Designing an antibody Fv against a DUF2922 domain-containing protein

The target is a DUF2922 domain-containing protein from Eubacteriales: MKEKRLLMTFKNTLGNSFTITVDNPREDLQEQEIIDAMNLIKDKNIFQPKGYDIAQCVSAKVVDSTTTEYDLEV

The starting binder, with its heavy chain (HC) and light chain (LC) each numbered sequentially, is: VH: QVQLVQSGAEVKKPGASVKVSCKAFGYTFTSHRMHWVRQAPGQGLEWVGWISPKSGNTNYAQKFQGRVTMTRDTSISTAYMELSRLRSDDTAVYYCARMLELLPGIPYFDYWGQGTMVTVSS VL: DIQMTQSPSSVSASVGDRVTIACRASQSIPFPPNWYQQRPGKAPQLLIYAVDDLASGVPSRFSGSGSGTDFTLTINSLQPEDFATYYCQQYLGGRVTFGGGTKLEIK

Folding the sequences together gives this model.
């Protein structure tokens, strides 16, 4: 199974870091789209981890993983 | 223009299986995930799962795990949902719906099929 | 999985009324929820995406708001075509949950 995950890291107003994960992002994802998504999440301010607002978009990474399953007759 | 056309109504007995098709028109079939959503008579919307037409990868709601299989045929731009070991409470309209991901984390269903009524009765 | 609890399950209102429909997530959600309108015998249609952005062609009498776990859909000056069922929808971890729906009926 081929799976990609986009991990977007933020800080809240208390300085705590947290990560929001998007499963199976688009194959053709561009850096500016990631920046735009992070700014939208921050600006909509719908998510307040531990009760504090999102203060900063810190970083993002795409993790690409491949899982191979072997169907063994048992 | 985008259009999703589903197969016709089905009547099944308990314990049988049903396979509903959804043919896509007007866009690149492999560029968007296809979701399946059902609605029992007089009830709300219930998400069944999705398939990526590009990869064939699937994700199913826990309630349907082990009973649902989603497949696709990219040569005819068609997605399929098969539900096995049918029960009377599987009676519902089954919709296919295209997911548009505007930005990472901002997805919504922009086009829906017309729905396929599946009736399970003894 | 995240549960989305809508209230009320139904509401009776008159043309011209202001109606508010609530949707509560079982936990704080990082991705903005959407709203769909479903008229009887029809497939659902996107009404509002990303909490408060109107879909193309949706009149300005519709609005959305919310944060954390609490989200609302408001219809100002209700019109005859607005009598329908409304669903909130969340997306997290590649998985989707709809609210139970709110049926808006003419009084």
């Amino acid at each position: 199974m081929k799976e990609k995950r986009l991990l977007m890291t933020f800080k809240n107003t208390l300085g705590n870091s947290f990560t929001i994960t998007v499963d199976n992002p688009r194959e053709d994802l561009q850096e500016q789209e990631i920046i735009d998504a992070m700014n939208l999440i921050k600006d909509k301010n719908i998510f307040q981890p531990k009760g504090y607002d999102i203060a900063q978009c810190v970083s993002a990474k795409v993790v690409d993983s491949t899982t191979t399953e072997y169907d063994l007759e048992v | 223009q985008v259009q999703l056309v589903q197969s016709g109504a089905e009547v099944k007995k308990p314990g049988a299986s049903v396979k509903v098709s959804c043919k896509a028109f007007g866009y690149t079939f492999t560029s968007h995930r296809m979701h399946w959503v059902r609605q029992a008579p007089g009830q709300g919307l219930e998400w069944v799962g999705w398939i990526s037409p590009k990869s064939g990868n699937t994700n199913y709601a826990q309630k349907f795990q082990g009973r649902v299989t989603m497949t696709r045929d990219t040569s005819i731009s068609t997605a399929y949902m098969e539900l096995s070991r049918l029960r009377s409470d599987d009676t519902a309209v089954y919709y296919c719906a295209r997911m548009l991901e505007l930005l990472p984390g901002i997805p919504y269903f922009d086009y829906w099929g017309q729905g396929t009524m599946v009736t399970v009765s003894s | 999985d995240i549960q989305m609890t809508q209230s009320p399950s139904s509401v009776s209102a008159s043309v011209g009324d202001r109606v508010t429909i609530a949707c509560r997530a079982s936990q704080s959600i990082p991705f903005p929820p959407n709203w769909y309108q479903q008229r009887p015998g029809k497939a659902p249609q996107l009404l509002i995406y990303a909490v408060d952005d109107l879909a193309s062609g949706v009149p300005s009498r519709f609005s959305g708001s919310g944060s954390g776990t609490d989200f609302t859909l408001t219809i100002n000056s209700l019109q005859p075509e607005d009598f329908a069922t409304y669903y909130c929808q969340q997306y997290l971890g590649g998985r989707v949950t709809f609210g139970g729906g709110t049926k808006l009926e003419i009084k």

All structures and binding outcomes here are computational predictions, and none has been measured.

What happens when HC Pro104→Gly in CDR-H3 is combined with LC Phe31→Tyr in CDR-L1? Computed binding goes down, so the start remains the incumbent, the best design so far. The proline rests against target Leu6, Leu29, Glu33 and Ala37, and the phenylalanine against target Ile20, Val22 and Ile41. The variant cannot be placed reliably. Glycine may loosen the loop, and a hydroxyl may suit the greasy patch poorly, but this round cannot separate the two.

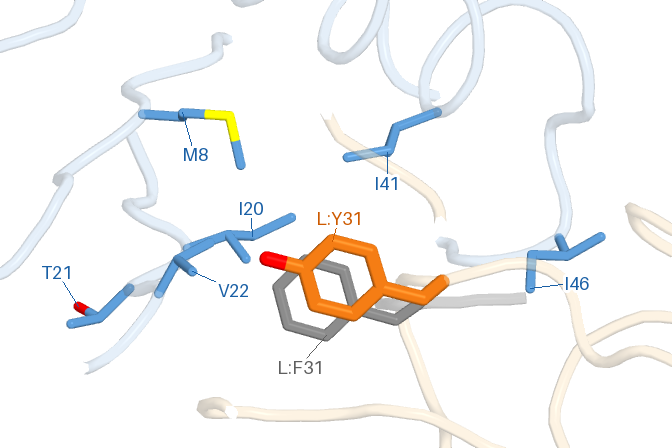
LC Phe31→Tyr, with the old side chain gray, the new one orange, and target residues, including Ile20, Val22 and Ile41, blue. Throughout, dashed lines are the polar contacts of just the one model drawn; only those that persist from model to model count as bonds in the text.

How does the incumbent respond to HC Glu101→Leu in CDR-H3 together with LC Ile29→Leu in CDR-L1? The modelled interaction gets much weaker. Beforehand, the glutamate only grazes target Val22, Pro25 and Arg26, and the isoleucine brushes target Ile46 and Phe47. Afterwards, no dependable binding arrangement emerges. Losing a negative charge near the arginine could matter, though such light contacts hardly explain so large a drop.

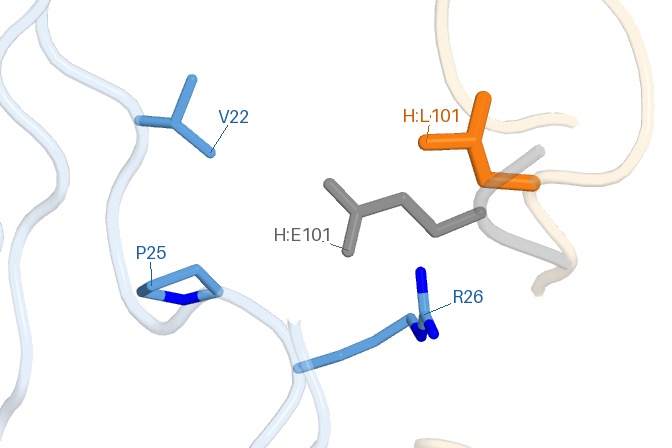
HC Glu101→Leu, laid onto the earlier design's pose, with target Val22, Pro25 and Arg26.

What does LC Pro30→Leu in CDR-L1 do alone? It is expected to reduce affinity. The proline lies against target Ile20 and Phe47, whereas the leucine variant's position on the target is uncertain. Both residues are nonpolar, so the compact ring, or its restraint on the backbone, is probably what counts.

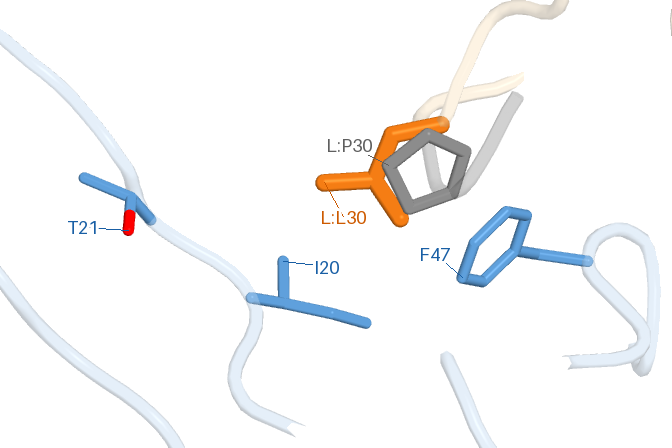
LC Pro30→Leu beside target Ile20, Thr21 and Phe47.

What follows from pairing HC Glu101→Gln with LC Phe31→Tyr? The predicted effect is strongly negative, and the start stays the incumbent. Glutamine keeps the glutamate's shape near target Arg26 but drops its charge, while tyrosine adds a polar group to a ring surrounded by hydrocarbon. Either could be costly, and there is no trustworthy model of the new complex to consult.

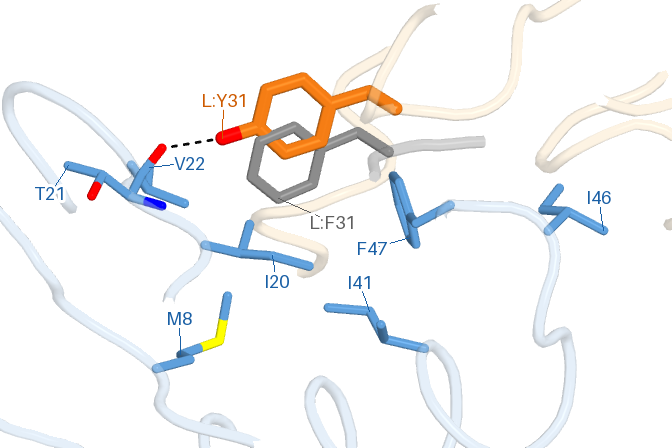
LC Phe31→Tyr among target residues including Met8, Ile20, Val22, Ile41 and Phe47.

How does LC Ile29→Gln fare? Computed binding goes up, and this variant becomes the incumbent. Glutamine skims target Ile46 and Phe47 just as isoleucine does, so the differences lie nearby. LC Val51 comes against target Ile46 as LC Pro32 and framework residue LC Ser67 leave it, and the serine now hydrogen-bonds to the backbone of target Asn45. The benefit may come from this reseating of the light chain.

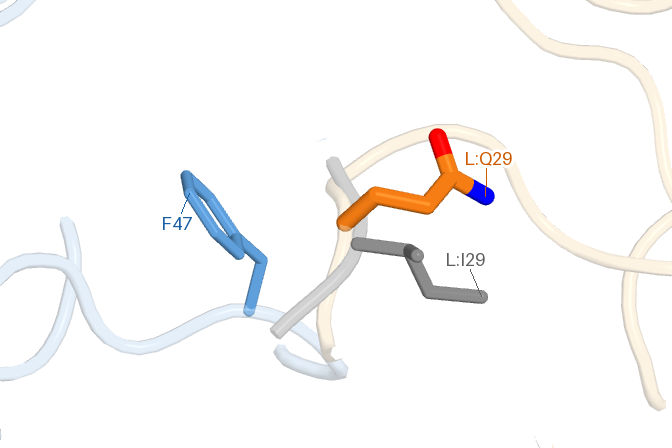
LC Ile29→Gln next to target Phe47.

What about LC Gln29→Met at the same position? The edit is predicted to destabilize the complex, so glutamine stays. Methionine makes the same faint contacts, but the LC Ser67 hydrogen bond disappears, HC Leu103 leaves target Asp36, and HC Ile106 leaves target Leu40. HC Arg33 gains a hydrogen bond to the backbone of target Pro25, HC Asn57 gains one to target Glu27, and HC Glu101 forms a salt bridge with target Arg26. These polar gains apparently do not repay the losses.

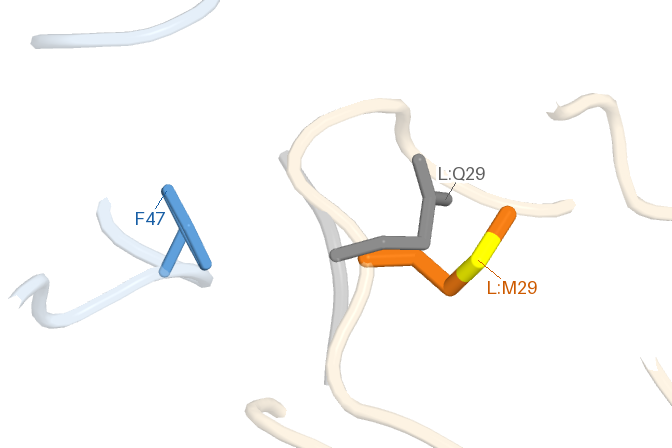
LC Gln29→Met next to target Phe47.

What is the effect of HC Glu101→Met by itself? The modelled interaction gets weaker, and the edit is dropped. Both side chains lie against target Arg26, but only glutamate complements its positive charge. That suggests the charge is useful, which also fits the paired edits that put leucine or glutamine here.

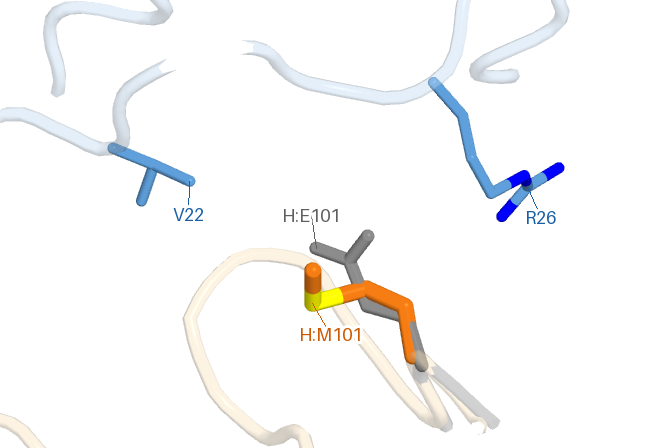
HC Glu101→Met with target Val22 and Arg26.

How does HC Leu103→Tyr in CDR-H3 compare with the incumbent? It is expected to enhance affinity and is carried forward. Leucine meets target Glu33, Asp36 and Ala37, while tyrosine covers Asp36, Ala37 and Leu40, further along the same helix. A broad ring with a polar tip plausibly suits this partly acidic, partly nonpolar surface. Elsewhere, the HC Glu101 backbone gains a hydrogen bond to target Arg26, while LC Val51 eases away from target Ile46 and LC Ser67 loses its bond to target Asn45.

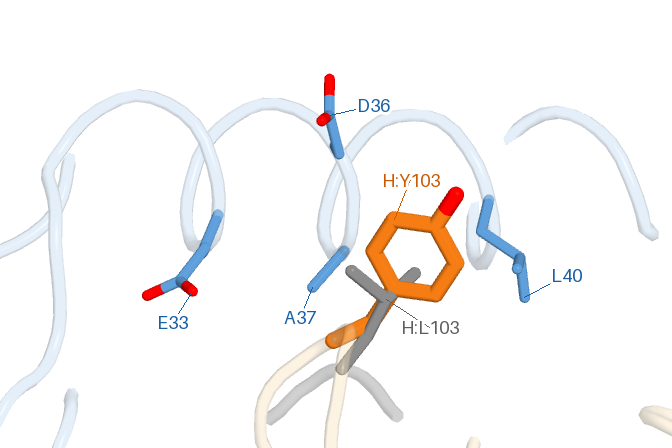
HC Leu103→Tyr with target Glu33, Asp36, Ala37 and Leu40.

What does LC Val51→Leu in CDR-L2 change? Computed binding stays about level, and the incumbent keeps valine. The longer leucine settles against target Ile46, which valine only just reaches. An added hydrophobic contact therefore need not bring a net gain.

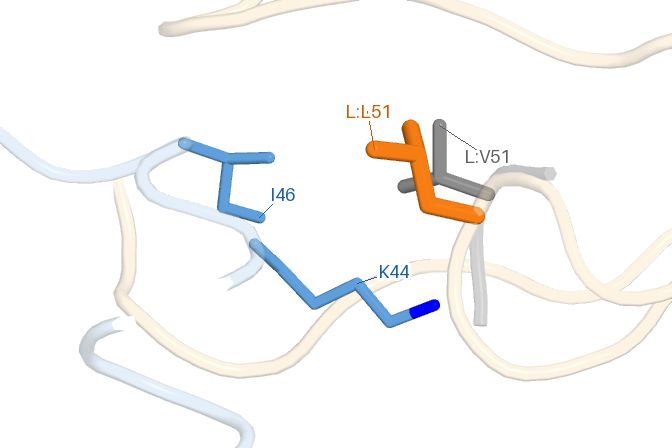
LC Val51→Leu near target Lys44 and Ile46.

Where does HC Ser52→Arg in CDR-H2 lead? The predicted effect is negative, so serine is retained. Serine sits at the fringe of target Glu27, whereas arginine hydrogen-bonds to the backbone of target Asn24. However, HC Arg33 loses its own bond to that backbone, the HC Glu101 backbone loses its bond to target Arg26, and HC Pro104 parts from target Ala37. The long side chain seems to take over a neighbour's partner and unsettle the surroundings.

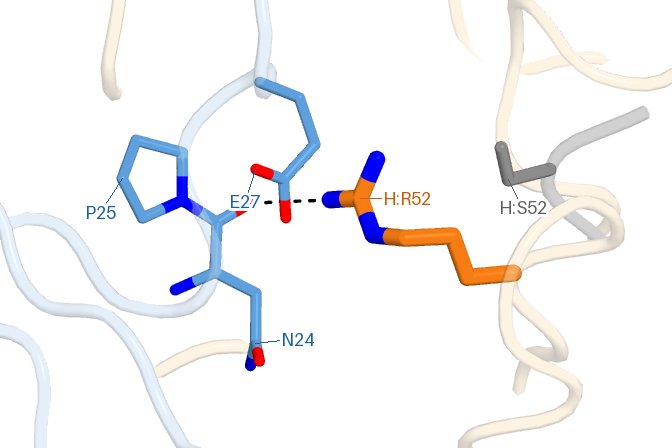
HC Ser52→Arg with target Asn24, Pro25 and Glu27.

What comes of HC Leu102→Ile in CDR-H3 alongside LC Tyr49→Arg in the framework? Together they are predicted to destabilize the complex, and neither is kept. The leucine lightly touches target Arg26 and Glu33, and isoleucine reaches only the latter. The tyrosine grazes target Leu40, while arginine finds no lasting partner. These small losses at the rim do not show which edit is responsible.

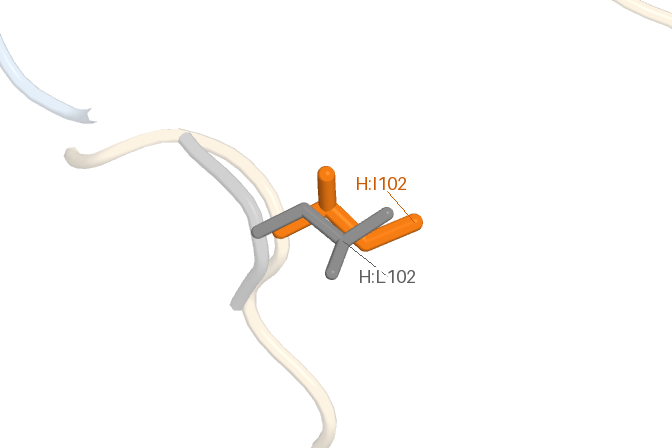
HC Leu102→Ile, with no target residue close enough to be drawn.

How do HC Pro107→Tyr in CDR-H3 and LC Gln29→Ile act together? The modelled interaction gets stronger, and both enter the incumbent, returning LC position 29 to its starting residue. The proline has no persistent target contact, but tyrosine just reaches target Val22 and Asp23. The isoleucine, like glutamine, skims target Ile46 and Phe47. HC Glu101 trades its backbone hydrogen bond to target Arg26 for a salt bridge, LC Ser28 meets target Phe47, and LC Ser67 meets target Ile46, although HC Pro104 leaves target Ala37. Replacing the proline may let CDR-H3 settle differently, but neither edit is tested alone in this background, so the credit belongs to the pair.

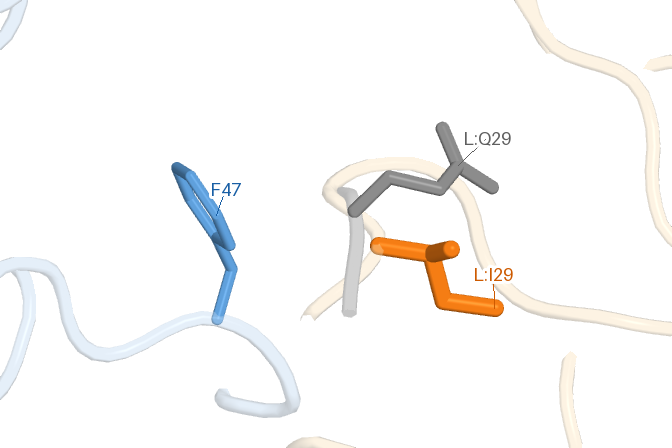
LC Gln29→Ile next to target Phe47.

What happens with LC Phe31→Trp? Computed binding goes down sharply, and phenylalanine stays. Its ring nestles among target Met8, Ile20, Val22 and Ile41, whereas the tryptophan variant finds no convincing fit. The pocket may have little tolerance for extra bulk or polarity, a reading consistent with both rounds that include tyrosine here.

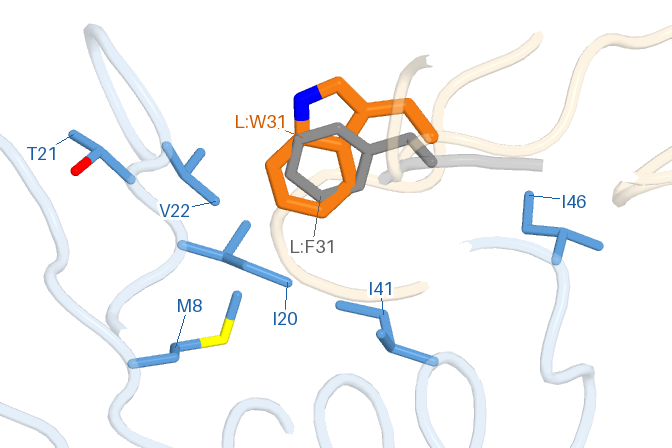
LC Phe31→Trp among target residues including Met8, Ile20, Val22 and Ile41.

What does HC Leu100→Tyr in CDR-H3 do? It is predicted to stabilize the complex and joins the incumbent. Neither side chain keeps in contact with the target, and no contacts change elsewhere, so the interface does not explain the gain. An influence on the loop's shape is one possibility.

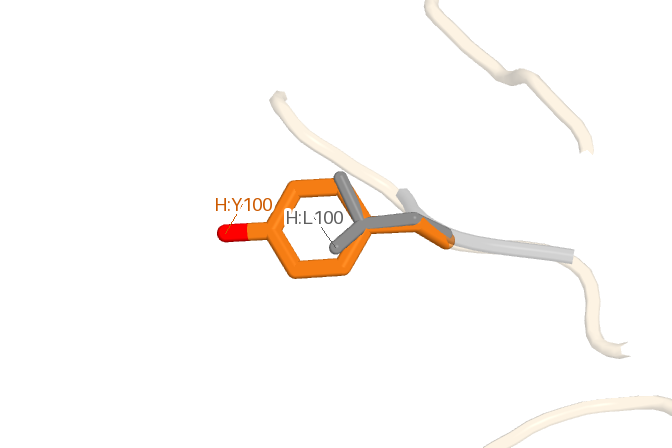
HC Leu100→Tyr, with no target residue close enough to be drawn.

How does the design take HC Pro104→Ile combined with LC Pro30→Gly? The pair is expected to reduce affinity greatly, and both prolines remain. HC Pro104 fits against target Leu6, Leu29, Glu33 and Ile34, and LC Pro30 against target Ile20 and Phe47. Without them, the binder's placement becomes unreliable. As in the earlier substitutions at these positions, both ring shape and loop stiffness may be lost, though each edit's share is unknown.

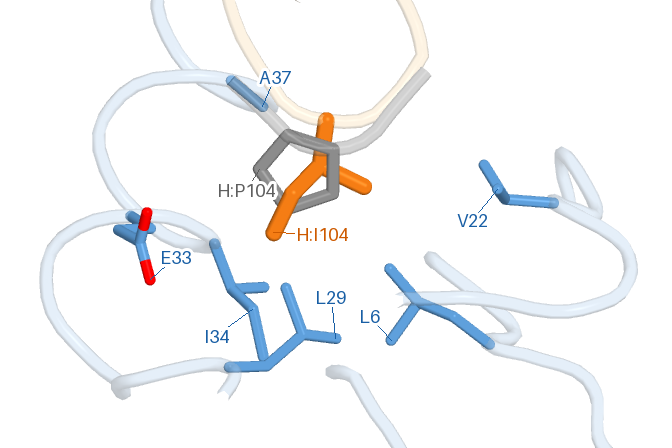
HC Pro104→Ile with target residues including Leu6, Leu29, Glu33 and Ile34.

What results from HC Met99→Leu in CDR-H3? The predicted effect is roughly neutral, so the incumbent stands. Neither residue engages the target consistently, and the loss of contact between LC Pro32 and target Ile46 appears to cost little.

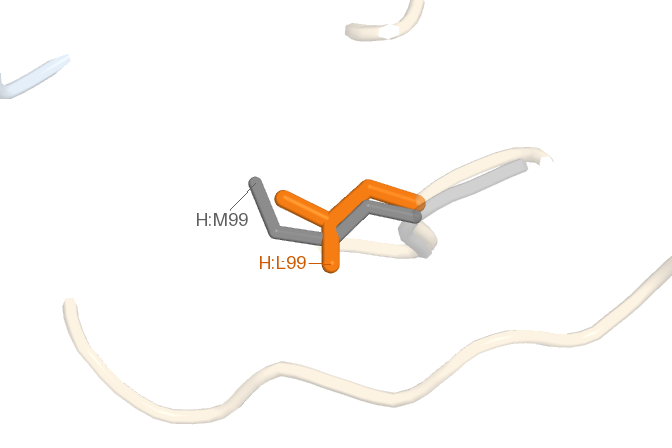
HC Met99→Leu, with no target residue close enough to be drawn.

The best design overall carries HC Leu100→Tyr, HC Leu103→Tyr and HC Pro107→Tyr with the starting light chain. Its interface is modelled with confidence, and its predicted binding is far stronger than that of the start. Its sequence is: VH: QVQLVQSGAEVKKPGASVKVSCKAFGYTFTSHRMHWVRQAPGQGLEWVGWISPKSGNTNYAQKFQGRVTMTRDTSISTAYMELSRLRSDDTAVYYCARMYELYPGIYYFDYWGQGTMVTVSS VL: DIQMTQSPSSVSASVGDRVTIACRASQSIPFPPNWYQQRPGKAPQLLIYAVDDLASGVPSRFSGSGSGTDFTLTINSLQPEDFATYYCQQYLGGRVTFGGGTKLEIK

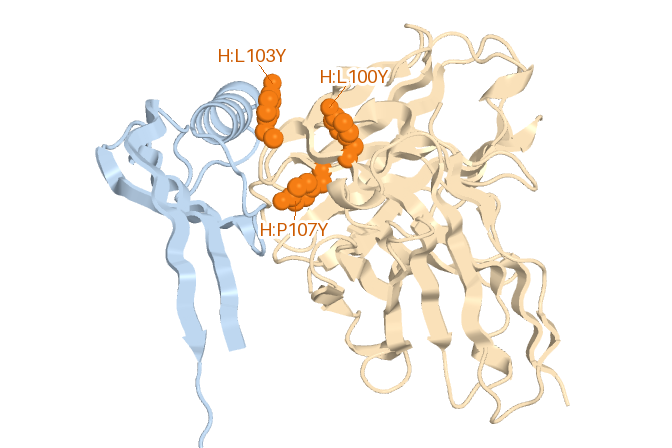
The whole final complex, with the target pale blue, the binder pale orange, and side chains that differ from the start as orange spheres.

For this target, the predictions favor closely fitted nonpolar side chains at the heart of the interface. These are phenylalanine at LC 31 among target Met8, Ile20, Val22 and Ile41, proline at LC 30 against target Ile20 and Phe47, and proline at HC 104 against target Leu6, Leu29 and Ile34. Along the target's helix they prefer tyrosine to leucine at HC 103, where it shares target Leu40 with HC Ile106. Tyrosine is also favored at HC 100, for unclear reasons, and at HC 107, on the evidence of a paired edit.

Around this core, the predictions favor an acidic residue at HC 101 facing target Arg26, despite the like charge of target Glu33 nearby. The best model also retains contacts that no edit tests directly: LC Asp52 and Asp53 form salt bridges with target Lys44, HC Arg33 bonds to the backbone of target Asn24, and the backbones of LC Ala50 and Gly68 bond to target Lys44 and Ile46, respectively. The predictions argue against enlarging LC Phe31, replacing LC Pro30 or HC Pro104, removing the charge of HC Glu101, or adding an arginine at HC 52 that appears to compete for an existing hydrogen bond.